# A minibinder against a tetratricopeptide repeat protein

The binder covers a helical surface of a tetratricopeptide repeat protein, where nonpolar patches lie among charged and polar side chains. Nothing here is measured in a laboratory: every structure and every verdict is a computational prediction.

Target sequence: MRHWQRTIEQGNRCFVTGALIDAREHYLHALALAQVLLERWGDADEAVMAFVISHHNLADLHLQLEQPEETAEYLCACHERLLRVSADQKLPLALRQAAQHHSRRTYVELLSFIGEHGAYPRTERLLKGPPNAEVRPEFLAPPPSLRYH

Starting binder: MDISEFIKFFGLSDELKREIELLIIELERLFLVLQESEKDYKFLIIYRPGAGDTKKRLLKNFIKLVKKLIELLREAEKK

At the start, the binder's helix 2 lies along target R104, R105, V108 and L111. Its helix 3 covers target W4, M49 and I53, and the following loop reaches target N12, F15 and D60.

Each round makes one or two swaps in the incumbent, the best binder so far. Only a variant predicted to be better replaces it, so merely harmless swaps are dropped.

## Round 1: L22F and R48P

Together, L22F and R48P are predicted to be severely harmful. In the incumbent, L22 in helix 2 rests on target G115, while R48 in the loop hydrogen-bonds to target H56 and forms salt bridges with target D60 and E109. The variant cannot be placed reliably. Proline removes the charge and constrains the backbone, a plausible cause, though the bulkier phenylalanine may contribute.

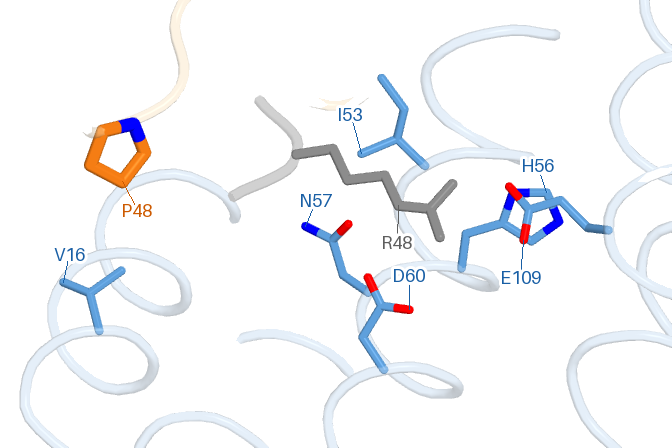
R48P, with the variant laid onto the incumbent's pose, shows the old side chain in gray, the new in orange, and target residues including H56, D60 and E109 in blue. Throughout, dashed lines are the polar contacts of just the one model drawn; the text follows the consensus of the predictions, so the two can differ.

## Round 2: L22Q

L22Q is predicted to be harmless, with no gain. Leucine touches target G115, whereas glutamine finds no lasting partner. Glycine offers little surface to bury, so that contact probably matters little.

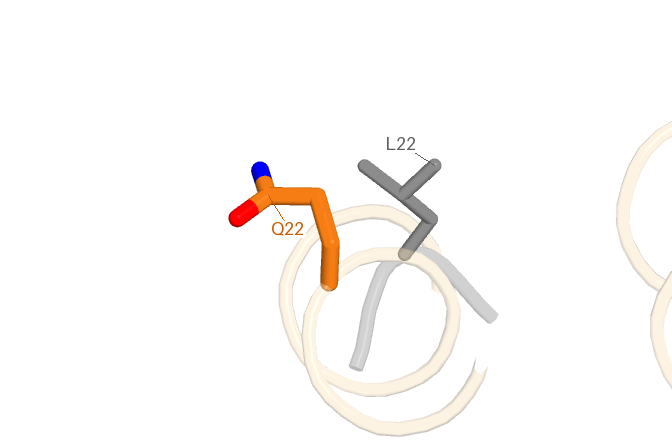
L22Q, with the old binder laid onto the new pose, has no target residue near enough to draw.

## Round 3: L32V and Y47W

The prediction for L32V with Y47W is neutral. In helix 2, leucine lies against target R104 and R105, but the shorter valine only grazes R104. In the loop, tryptophan keeps tyrosine's packing around target W4, I8 and I53 and its backbone hydrogen bonds, losing the bond to target Q5. The binder shifts, trading contacts elsewhere. Either aromatic ring appears to suit this patch.

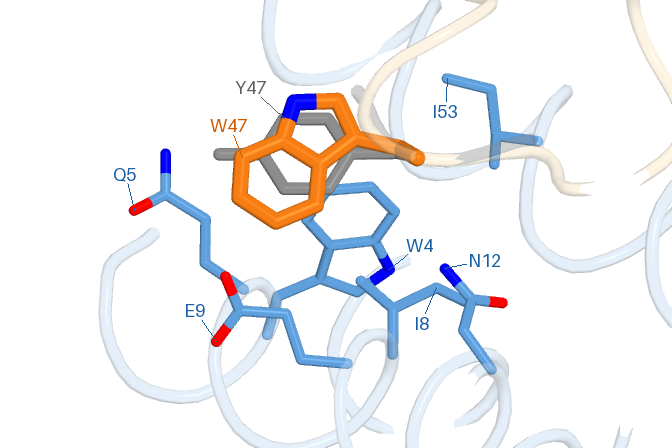
Y47W is shown with target W4, Q5, I8, E9, N12 and I53.

## Round 4: E36D and I46V

Swapping in E36D and I46V is expected to be harmless. In the loop after helix 2, aspartate preserves glutamate's salt bridge to target R105, suggesting that either length serves. Position 46 in helix 3 only brushes target E9 and N12, before and after.

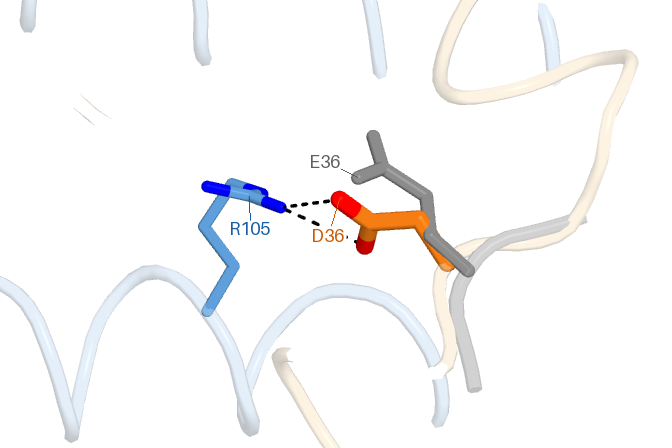
E36D appears beside target R105.

## Round 5: E26Q and L27I

E26Q and L27I, both in helix 2, are predicted to be helpful, and both enter the incumbent. Glutamate 26 has no stable contact, but glutamine settles against target Y107 and L111. Position 27 has no steady partner either way. The binder shifts, and its L44 leaves target M49. A neutral amide may be easier than a charge to bury against these largely nonpolar residues, but neither swap is tested alone.

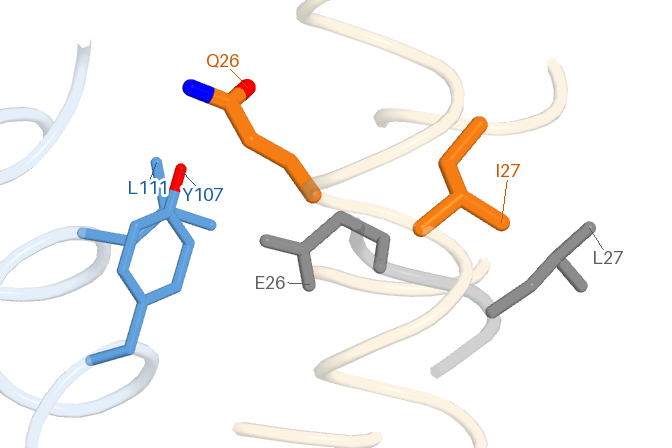
E26Q and L27I are shown with target Y107 and L111, the old binder laid onto the new pose.

## Round 6: F43M

F43M in helix 3 comes out as harmless in the prediction. Methionine keeps phenylalanine's contacts with target W4 and M49 and exchanges target I53 for A50, while binder L44 gains target M49 and R105. A flexible nonpolar chain can apparently stand in for the ring.

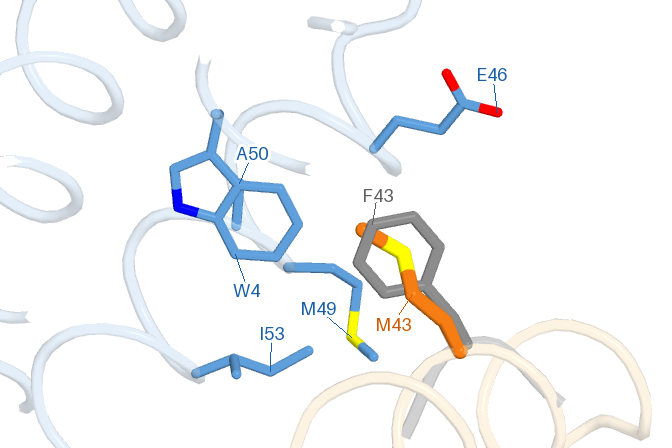
F43M sits among target W4, E46, M49, A50 and I53.

## Round 7: Q26W

Q26W is predicted to be harmful. Glutamine lies against target Y107 and L111, whereas tryptophan loses Y107 and only skims L111. The large, rigid ring probably fits poorly at this point on helix 2.

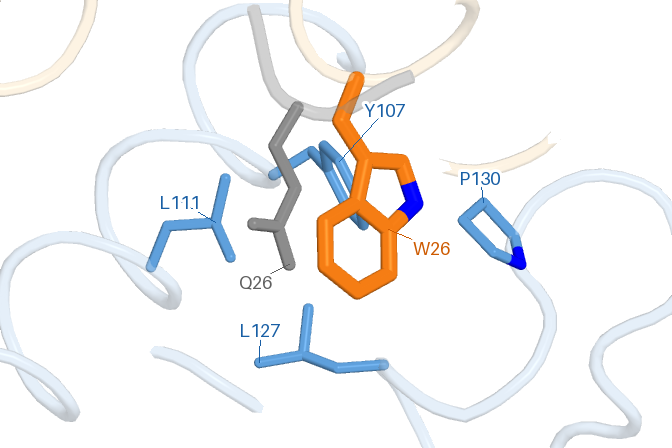
Q26W is drawn with target Y107, L111, L127 and P130.

## Round 8: F43W

For F43W, the predicted effect is neutral. Tryptophan retains target W4, M49 and I53 and adds target M1, E46 and A50, but binder L44 loses target I53. The site seems roomy, and the loss may offset the wider coverage.

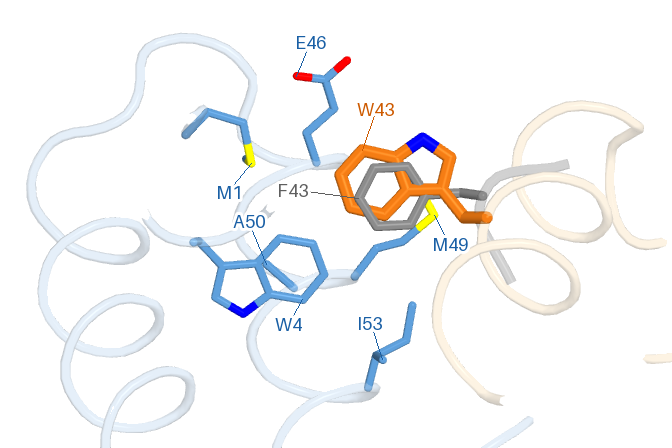
F43W is shown with target M1, W4, E46, M49, A50 and I53.

## Round 9: V33Q

V33Q in helix 2 is computed to be harmless. Valine contacts target R104, R105 and V108. Glutamine gives up R104 but hydrogen-bonds to the backbone of R105, while binder D40 loses target M49. The new bond may only repay the cost of stripping water from the amide.

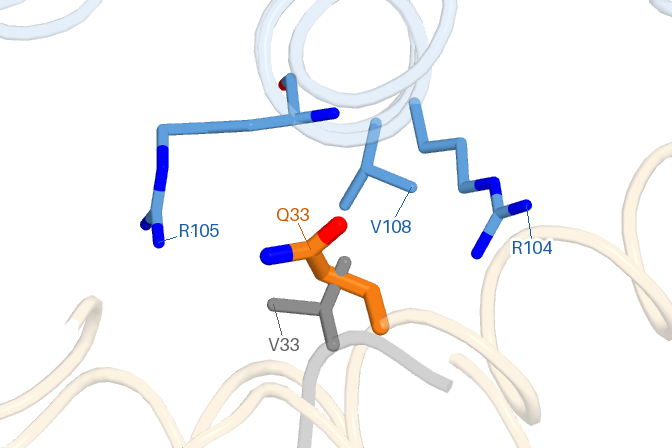
V33Q faces target R104, R105 and V108.

## Round 10: L65V

No real change is predicted for L65V in helix 4. Leucine scarcely reaches target L111, and valine has no persistent contact. Binder D40 again loses target M49. Position 65 looks peripheral to the interface.

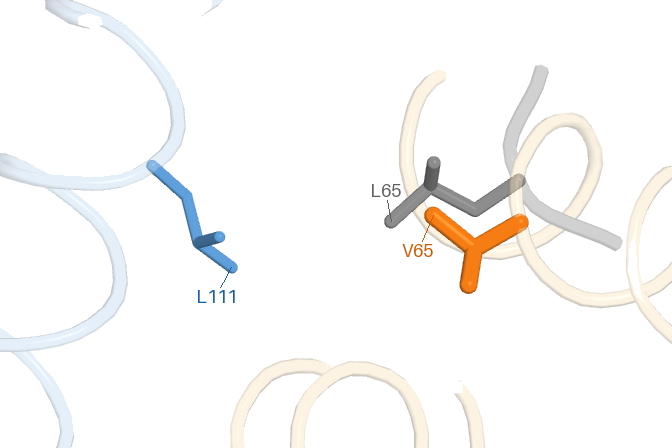
L65V appears with target L111.

## Round 11: L44M

L44M is predicted to be harmless. This helix 3 side chain moves from target I53 to target R105, whose long stem also offers nonpolar surface. The exchange appears roughly even.

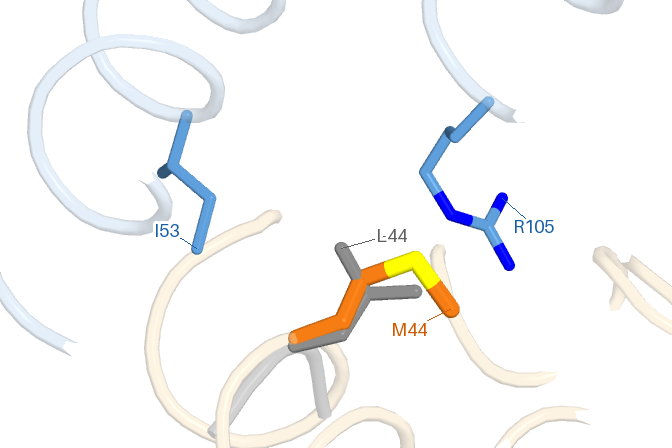
L44M is drawn with target I53 and R105.

## Round 12: Q26I

The prediction marks Q26I as harmful. Isoleucine keeps glutamine's contact with target L111 but loses target Y107, and the binder shifts. A shorter chain, branched near the backbone, may be unable to span both.

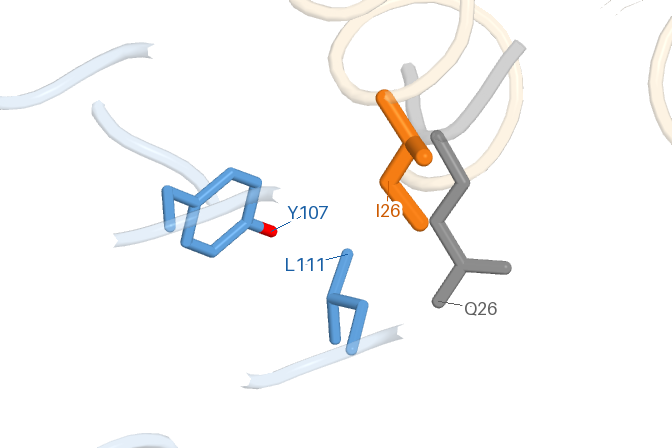
Q26I is shown beside target Y107 and L111.

## Round 13: Q26M

Q26M is expected to be harmful. Again target L111 stays in contact, target Y107 is lost, and the pose moves. Methionine has roughly glutamine's reach, so length alone is an unlikely explanation. Tryptophan, isoleucine and methionine all lack the amide and all lose Y107, suggesting that this group helps engage the tyrosine.

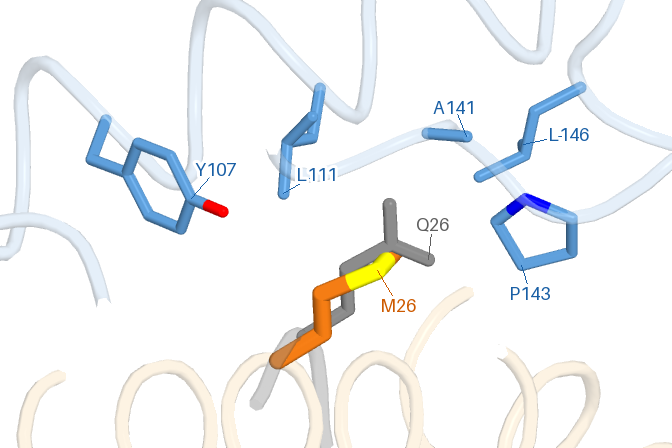
Q26M appears with target Y107, L111, A141, P143 and L146.

## Round 14: R48Q and R57L

Combined, R48Q and R57L are predicted to be harmful. In the loop, R48 leans on target H56 and pairs with target D60 and E109, despite the like charge of target R105 nearby. Glutamine makes only glancing contacts. In helix 4, R57 forms a salt bridge with target E116, while leucine finds no steady partner. Losing positive charge opposite these acids is the likely cause, though each swap's share is unknown.

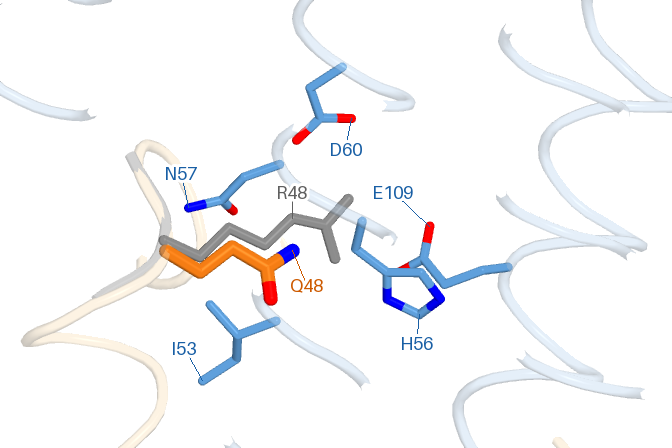
R48Q faces target I53, H56, N57, D60 and E109.

## Round 15: P49E

P49E has a neutral predicted effect. This loop proline covers target N12, F15 and V16. Glutamate keeps F15 and gains a backbone hydrogen bond to target N57, but brings its negative charge near target D60. Binder L44 and R48 pick up packing contacts, so gains and losses may cancel.

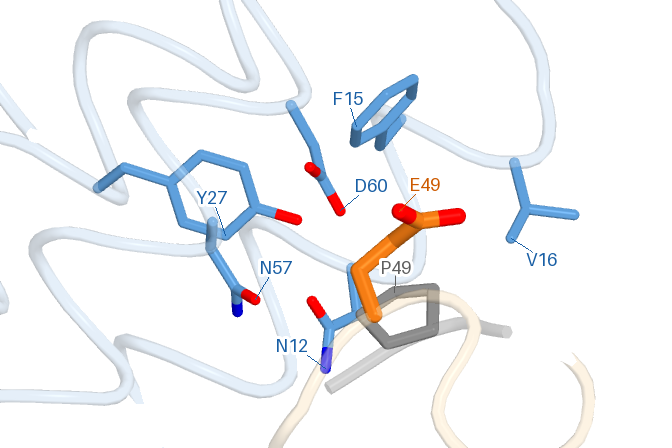
P49E is shown with target N12, F15, V16, Y27, N57 and D60.

## Round 16: L30M and L44Y

L30M with L44Y is computed to be harmless. In helix 2, methionine covers target V108 and L111 as leucine does. In helix 3, tyrosine keeps target I53, adds target M49, V52, H102 and R105, and hydrogen-bonds to H102. The contacts do not explain why this brings no gain.

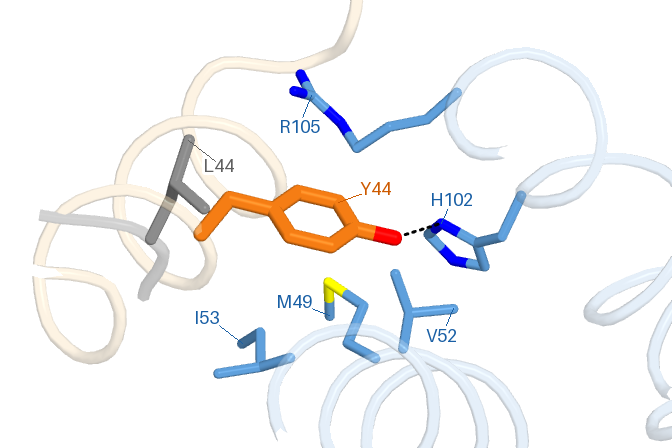
L44Y sits among target M49, V52, I53, H102 and R105.

## Round 17: I25Y

I25Y in helix 2 is predicted to be helpful and joins the incumbent. Isoleucine, by now resting on target P131, gives way to a tyrosine against target Y107, and binder Q26 gains a hydrogen bond to that same residue. The new ring probably adds aromatic packing while helping to align the neighboring amide.

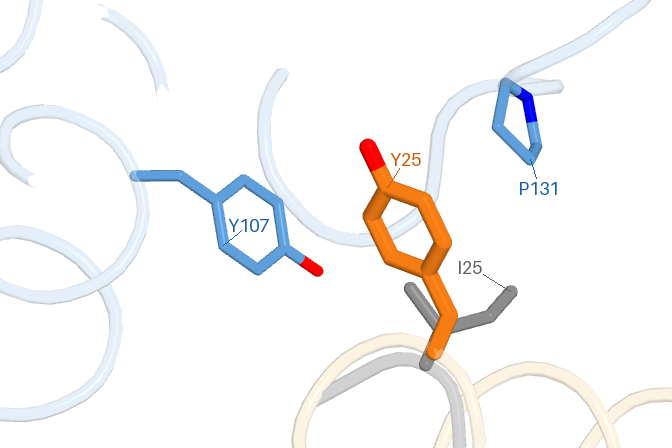
I25Y is drawn with target Y107 and P131.

## Round 18: D40E

D40E in helix 3 is predicted to be harmless, leaving the incumbent in place. Both acids hydrogen-bond to target H101 and sit near target D45. Glutamate adds packing against target M49, H101 and H102, and binder K39 gains salt bridges to target D43 and E46. Why these additions bring no benefit is unclear.

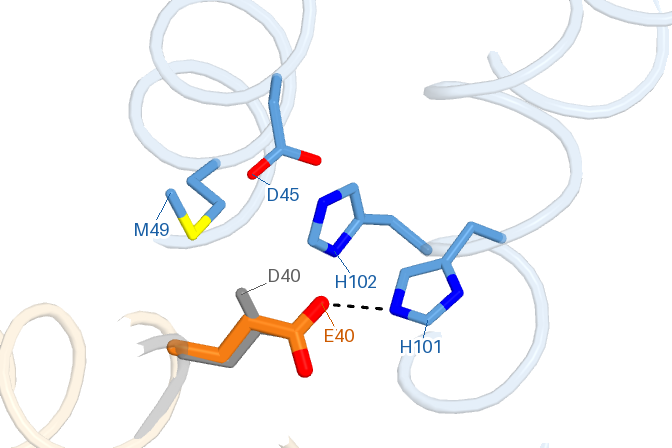
D40E appears with target D45, M49, H101 and H102.

## The resulting design

The best design comes from round 17 and carries I25Y, E26Q and L27I. It is predicted to be far better than the start, with a confidently modelled interface.

Final binder: MDISEFIKFFGLSDELKREIELLIYQIERLFLVLQESEKDYKFLIIYRPGAGDTKKRLLKNFIKLVKKLIELLREAEKK

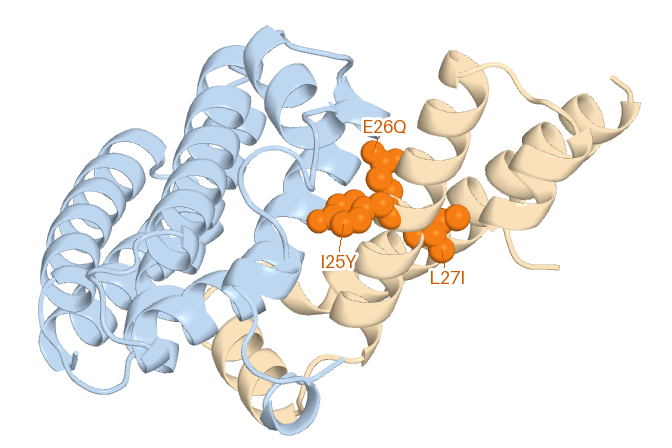
The whole final complex shows the target in pale blue and the binder in pale orange, with the side chains changed by I25Y, E26Q and L27I as orange spheres.

## What this target wants

On binder helix 2, the predictions favor engaging target Y107 with tyrosine at 25 and glutamine at 26. Nonpolar L30 and V33 cover the region around target V108, and either acid at binder position 36 pairs with target R105.

On helix 3, they accept various nonpolar or aromatic side chains at 43 and 44, over target W4, M49 and I53. The following loop carries an aromatic ring at 47 against target I8, and proline or glutamate at 49 against target F15. The predictions also favor keeping binder R48 and R57, although these are only changed in paired swaps. In the final model, R48 pairs with target D60 and E109, and R57 with target E109, while binder R57 and N61 hydrogen-bond to target S112.

The predictions argue against hydrophobic replacements for binder Q26, against removing both arginines, and probably against proline at 48. Extra contacts at binder positions 40, 43 or 44 bring no predicted advantage.